# Designing a minibinder for 4-hydroxy-tetrahydrodipicolinate synthase

The target is bacterial 4-hydroxy-tetrahydrodipicolinate synthase.

Target sequence: MGKEIRGIIPAVVTPFTQDERVDEGAFRKVLQIMIDQGVHGLFPVGTGGEFFALTREEKERLMALAVEAAAGRVFVMPNVGAITTAESVALARHAEAVGSDAVSVVTPFFLKPSQEELLEHYRAICAAVKIPVLAYNIPERTGGVALSVATVSRLAREVPNFAGIKDSTGDLANAAELVQACPPGFRVFMGRDTLIYGALLHGCVGAVAATANVAPSLAVGIYGAVEAGDLSKARELQARLAPVRKLFGVGSHPAGIKEAMVQLGMLDGGRCRRPTLPLTPAQTDEVRKILREVGLL

Starting binder: GRMATDRELRRAQYAFMRENLTPEQRPLWAFGMDYGPGPIEQEALAELLPTLTGEQRRRFDEFMRTRAEKLEHNRRVREAQ

Predicted structure:
Amino acid sequence: MGKEIRGIIPAVVTPFTQDERVDEGAFRKVLQIMIDQGVHGLFPVGTGGEFFALTREEKERLMALAVEAAAGRVFVMPNVGAITTAESVALARHAEAVGSDAVSVVTPFFLKPSQEELLEHYRAICAAVKIPVLAYNIPERTGGVALSVATVSRLAREVPNFAGIKDSTGDLANAAELVQACPPGFRVFMGRDTLIYGALLHGCVGAVAATANVAPSLAVGIYGAVEAGDLSKARELQARLAPVRKLFGVGSHPAGIKEAMVQLGMLDGGRCRRPTLPLTPAQTDEVRKILREVGLL
Amino acid sequence: GRMATDRELRRAQYAFMRENLTPEQRPLWAFGMDYGPGPIEQEALAELLPTLTGEQRRRFDEFMRTRAEKLEHNRRVREAQ
């Protein structure tokens, strides 16, 4: 088993040039800033990474760049989920080949597989690689497609490298149930930035957080304070981080996050791929207001 | 303007960390840096400063002096508006 898979993991954005090409230099710069600020791992090619707007070749390149930037100092866990099992298997094999420490697999979207179909999907992906495989439930984005707690628990007992789940349901009770229903060593990550403190207290091992693009050290601080037993500090830092999530409401996610990163000097441009439109001047003012409110400007 | 100046200062801070501190030293300061000058950053600096070599400390002190001047300049510009 490679680096310990726990802690604060930014759901890293994918920078684009003005003409909507992947900006590899900007991606490297952002990853280096996050590593320097103490994140424990990197989660490229996820929802915040606009995986749904990337070609297979672009996803594969971003995985390699993330492994290169990590340089063995933090773990790398790309999203390899796709609609079909064959595509997810191909992406997972590539992620392993370039040196990822684990993979995460968002449930299929657009179509709605049964729990038995999901079970077989994850078995096939887990069988294709030796590295840990984590599920990725985000039903708000997949039209309600999610692994049930029963399906997760069954996979965790039966499949040796099925090693955890990112729970983005926004339901702390669900995260707690996952921790309780699965064998020791199974890793539950909180996918909702406002719930990091509570999730750690319920036995989650960390968080995959979009706001960690904007304020990685705040997110890391929550984790560190809980680890040190300073729960009043952890609660204070969670309260400081929580309003950063307002950025999701500025334009279509991740446009608000990227604009915040521009205003903080982490990116030169915040372009998403269309149909996500560039932010208006009023929206950039709204981002600035949020950043001032939380003390980052 | 103010936003451009704040962005430039943050870029300088990121660059200083990468160019002058070791990978192990960088997170010690980063925690407090997001808050700006104040008690939280001072706690972070108490952890960082003992780890610095003499040359790192000299460069760090010069960087922080320049930062303080830029922050004071930005404050004066904001108040004049």

All structures and binding effects described here are predicted by computation rather than measured in a laboratory.

## Helix 1 and the loops flanking helix 2

What is the predicted binding consequence of the binder mutations R11→L, P23→L and D34→E?

A decline. In the starting binder, R11 forms a salt bridge with target D268, P23 rests against target R73, and D34 hydrogen-bonds to target S217. The variant cannot be placed reliably on the target, so its contacts are unknown, and no single mutation can be blamed. The starting binder remains the parent sequence.

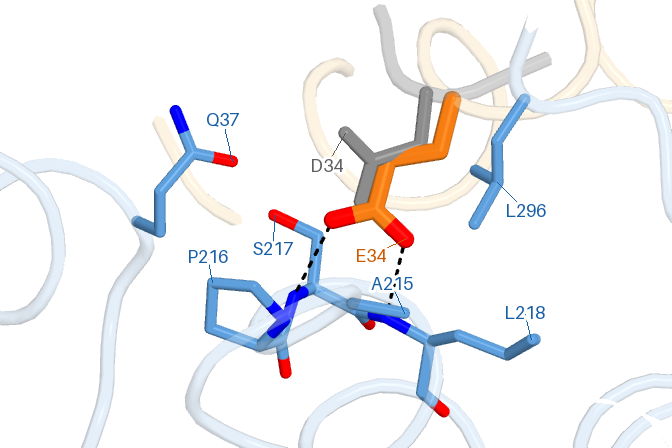
Binder D34→E, with the old side chain gray, the new one orange, and target residues including Q37, S217 and L296 blue. Each close-up shows one of several predicted models, with close polar atoms joined by dashes; the text counts only contacts that most of the models share.

Does R7→L make the modelled association less stable?

Yes, it becomes less stable. R7, in binder helix 1, lies against target V262, Q263 and G265, whereas the leucine variant has no dependable docking position. The site may prefer a long, polar side chain, and R7 stays.

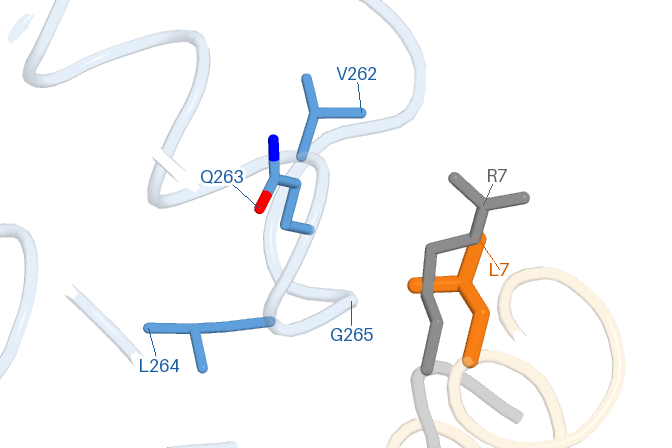
Binder R7→L beside target V262, Q263, L264 and G265.

Weaker or stronger in prediction: the binder with D34→T?

Stronger. This loop residue keeps its hydrogen bond to target S217 while giving up contact with target L296. A neutral hydroxyl may be easier to tuck into the interface than a carboxylate, which holds water tightly. T34 joins the parent sequence.

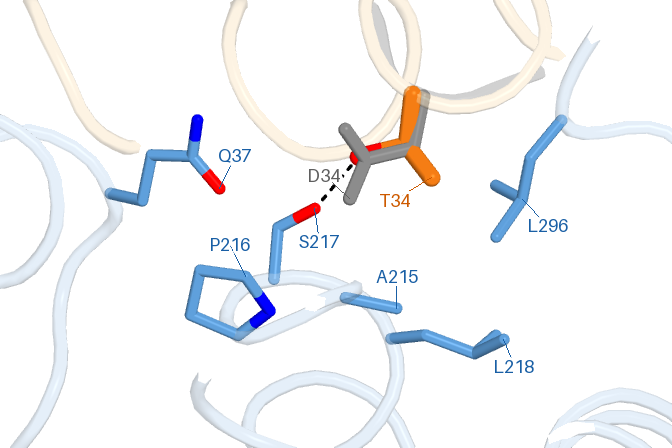
Binder D34→T near target Q37, S217, L218 and L296.

Is computed binding impaired by A4→P, R11→Q and W29→F?

Not at all; it is greatly enhanced. Binder A4 only grazes target L297, and neither P4 nor either residue at position 29 holds a lasting contact. Q11 stays against target G265 but lacks R11's salt bridge to target D268. Binder R7 now takes up that bridge and hydrogen-bonds to the backbone of target V262 and L267. Removing a neighbouring positive charge may let R7 settle, though the mutations' contributions cannot be separated. All three are carried forward.

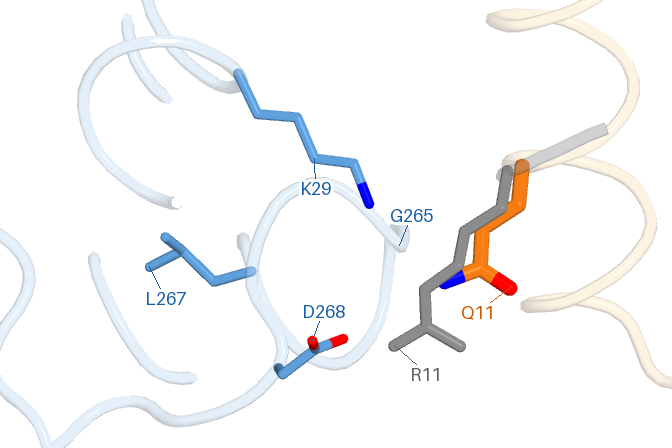
Binder R11→Q near target K29, G265, L267 and D268.

## Helix 2 and the loop leading to helix 3

What is the predicted verdict on P27→Q, Y35→W and E43→D: a help, a hindrance, or neither?

A hindrance. Binder Q27 keeps proline's contact with target G38 but loses target Q37. W35 retains target L218 and R240 while trading G295 and L296 for L237. In binder helix 3, D43 loses glutamate's salt bridge to target K233, perhaps because it is too short. Any of these changes could contribute, and none is kept.

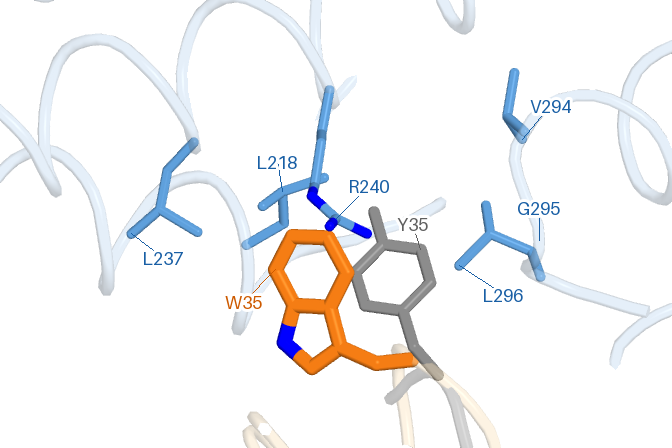
Binder Y35→W among target L218, L237, R240, G295 and L296.

Before T34→S goes on an order sheet, is it expected to hurt binding?

No, it is essentially neutral. Binder T34 hydrogen-bonds to target S217, while serine merely brushes target S217, G295 and L296. That bond therefore seems dispensable, and being small and uncharged may matter more here. The parent sequence keeps T34.

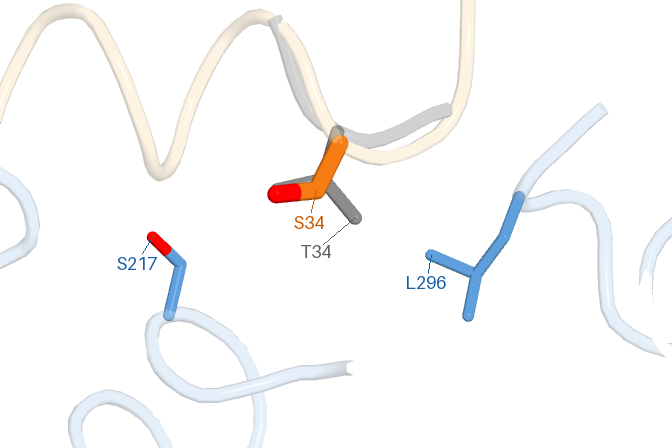
Binder T34→S beside target S217 and L296.

## Side chains along helices 1 and 2

How would you sum up the modelled binding consequence of R10→F?

A large decline. Binder R10 reaches from helix 1 to lie against target L264 and hydrogen-bond to the backbone of target L296. With phenylalanine, no convincing complex emerges. Its ring cannot supply that hydrogen bond, which may explain the loss. R10 is retained.

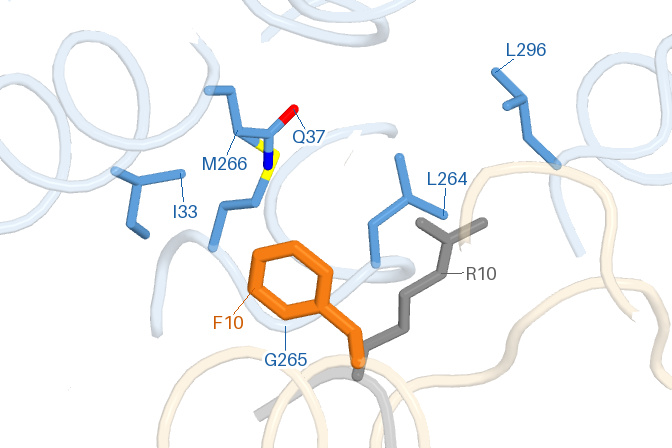
Binder R10→F near target I33, L264, M266 and L296.

Does M33→V make the predicted association less stable?

No, it becomes more stable. Neither side chain at this helix 2 position makes steady contact with the target, so the effect appears indirect. Binder I40 gains packing against target K233, E236 and L237, while binder F31 loses target K233 and binder Y35 loses target R240. Valine may alter how the binder's helices fit together, bringing helix 3 against the target. V33 enters the parent sequence.

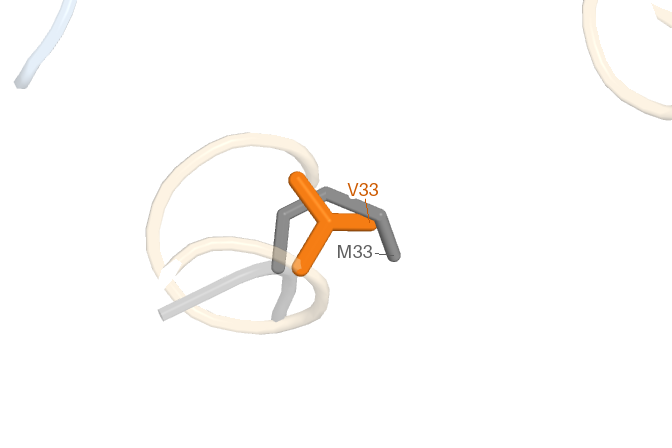
Binder M33→V, with no target residue near enough to draw.

Is binding expected to be weaker or stronger with R10→N, R18→F and F31→W?

Much weaker. In the parent sequence, R10 bonds to the backbone of target L296, R18 forms a salt bridge with target D36, and F31 nestles against target S217, L218 and L237. The variant's placement is too uncertain to assign contacts. Lost polar bonds or crowding by tryptophan could be responsible, and the set is dropped.

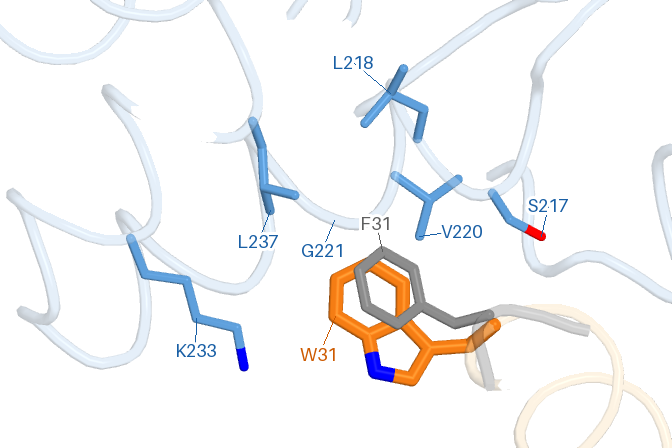
Binder F31→W among target S217, L218, G221, K233 and L237.

Is predicted binding impaired by R18→D alone?

Yes, severely. Binder R18 lies along target Q32 and pairs with target D36; the aspartate variant finds no well-defined position on the target. A short, negative side chain would probably both forfeit the salt bridge and repel D36. R18 stays.

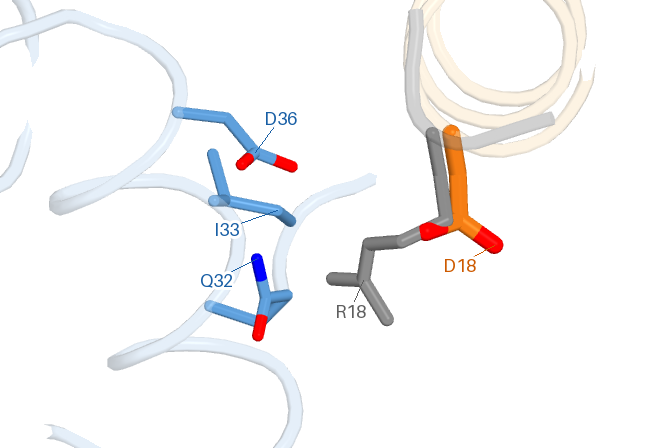
Binder R18→D beside target Q32, I33 and D36.

## Helix 1 and contacts across the binding face

Are R7→G, R26→N and G36→K a help, a hindrance, or neither for computed binding?

A major hindrance. Binder G7 only skims target Q263, L264 and G265, losing arginine's backbone hydrogen bonds and its bridge to target D268. N26 lacks R26's salt bridge to target D36, and position 36 of the binder hardly reaches target G295 with either residue. Binder R18 also lets go of target Q32 and D36, although binder Q11 gains a hydrogen bond to the backbone of target G265. The lost charge pairs plausibly outweigh that gain. The parent sequence is unchanged.

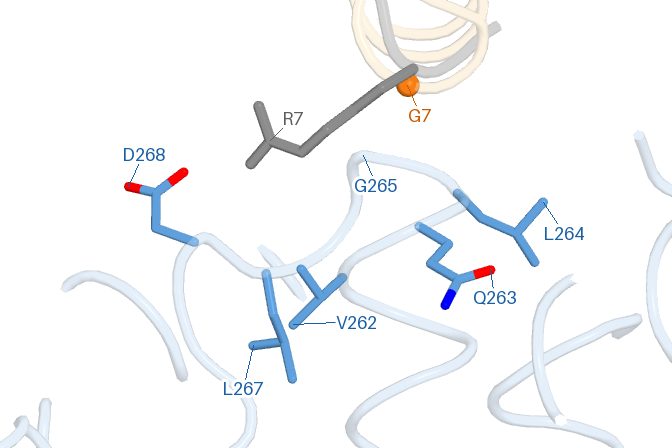
Binder R7→G near target V262, G265, L267 and D268.

Before ordering a variant with Y14→F, R18→Q and E41→F, should you expect binding to suffer?

Yes, it is predicted to suffer greatly. Binder Y14 sits against target I33, G265 and M266 and hydrogen-bonds to the backbone of target L264. Binder R18 and E41 pair with target D36 and R240, respectively. The mutations remove the hydroxyl and the charges suited to those bonds, but no trustworthy model of the complex shows what replaces them. Their separate costs are unknown, and none is adopted.

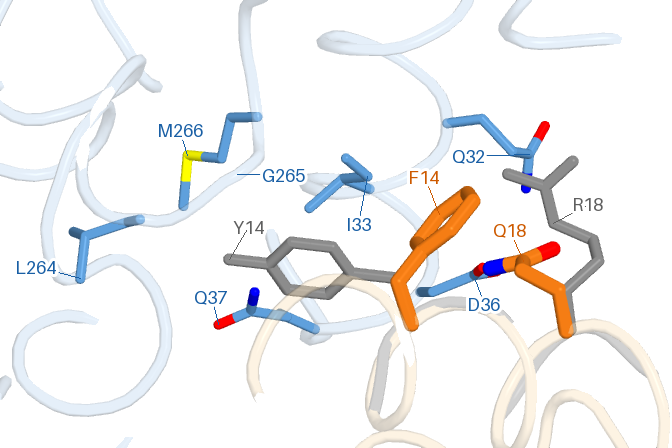
Binder Y14→F and R18→Q, laid onto the parent sequence's pose, near target Q32, I33, D36, L264 and M266.

In brief, what do Y14→N, I40→F and E41→W do to predicted binding?

They bring a steep decline. Of tyrosine's partners, binder N14 keeps only target I33. F40 meets target K233, E236 and L237 as isoleucine does, while W41 loses the bridge to target R240 and finds no steady replacement. The contacts point to positions 14 and 41 without isolating either. The parent sequence stands.

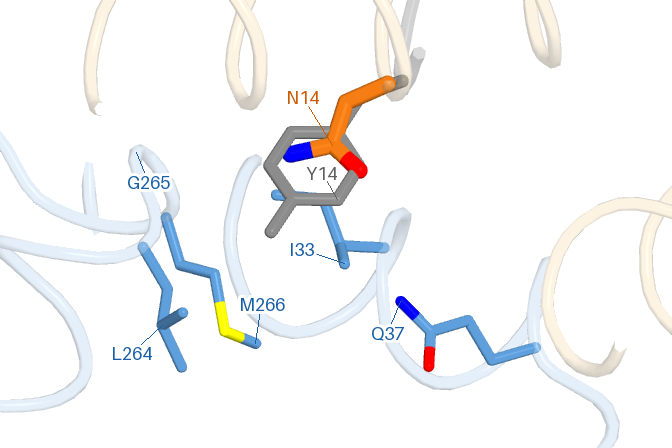
Binder Y14→N beside target I33, Q37, L264, G265 and M266.

Weaker or stronger, as modelled: the binder with R7→V, P27→R and Y35→S?

Far weaker. Binder V7 touches target Q263 in place of arginine's polar network. R27 only brushes target D36 and Q37, whereas proline fits against target Q37 and G38. S35 makes a backbone hydrogen bond to target R240 but gives up tyrosine's packing with target L218, G295 and L296. Binder E43 also loses its bridge to target K233. These losses probably add up, and the variant is set aside.

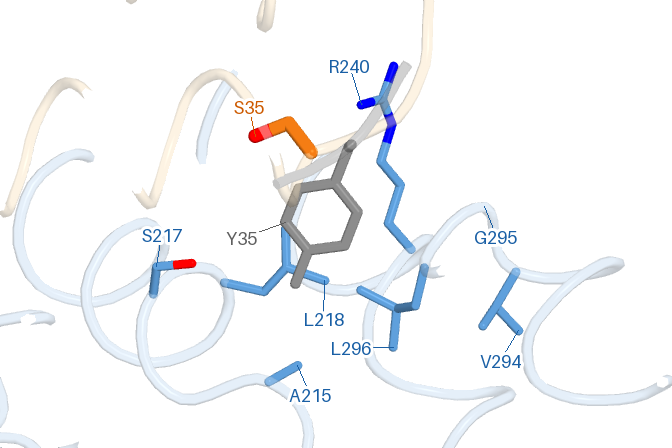
Binder Y35→S near target L218, R240, G295 and L296.

## The whole interface

The best design carries A4→P, R11→Q, W29→F, M33→V and D34→T, and is predicted to bind far better than the starting binder.

Final sequence: GRMPTDRELRQAQYAFMRENLTPEQRPLFAFGVTYGPGPIEQEALAELLPTLTGEQRRRFDEFMRTRAEKLEHNRRVREAQ

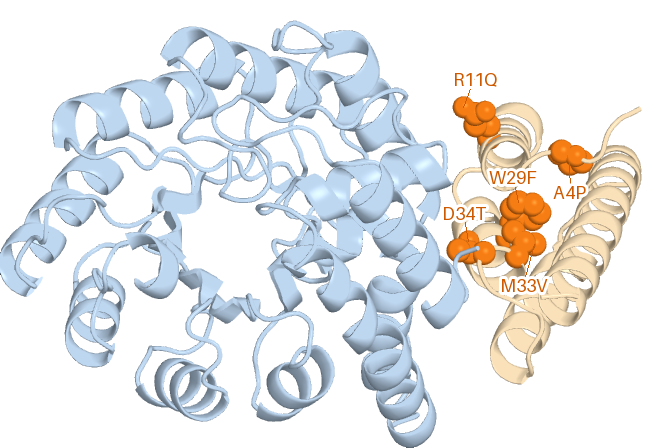
The final complex, with the target pale blue, the binder pale orange, and side chains that differ from the start as orange spheres.

What does this target want from a binder?

The predictions favor long, positive hydrogen-bond donors on binder helix 1: R7 for target D268 and the nearby backbone, R10 for the backbone of target L296, and R18 for target D36. Single mutations support each of these.

Evidence from combined mutations is less direct. It favors binder Y14, whose ring and hydroxyl suit target I33 and L264–M266, along with positive R26 and compact P27 facing target D36–G38. Aromatic binder F31 and Y35 cover the patch around target L218. On binder helix 3, hydrophobic I40 meets target L237, while acidic E41 and E43 reach target R240 and K233.

The predictions also favor a small, neutral side chain at binder position 34, valine at 33, and P4, Q11 and F29 as a set. They argue against replacing the anchoring arginines with short or hydrophobic residues, placing an acid opposite target D36, and adopting combinations that shrink the interface tyrosines or break the helix 3 salt bridges.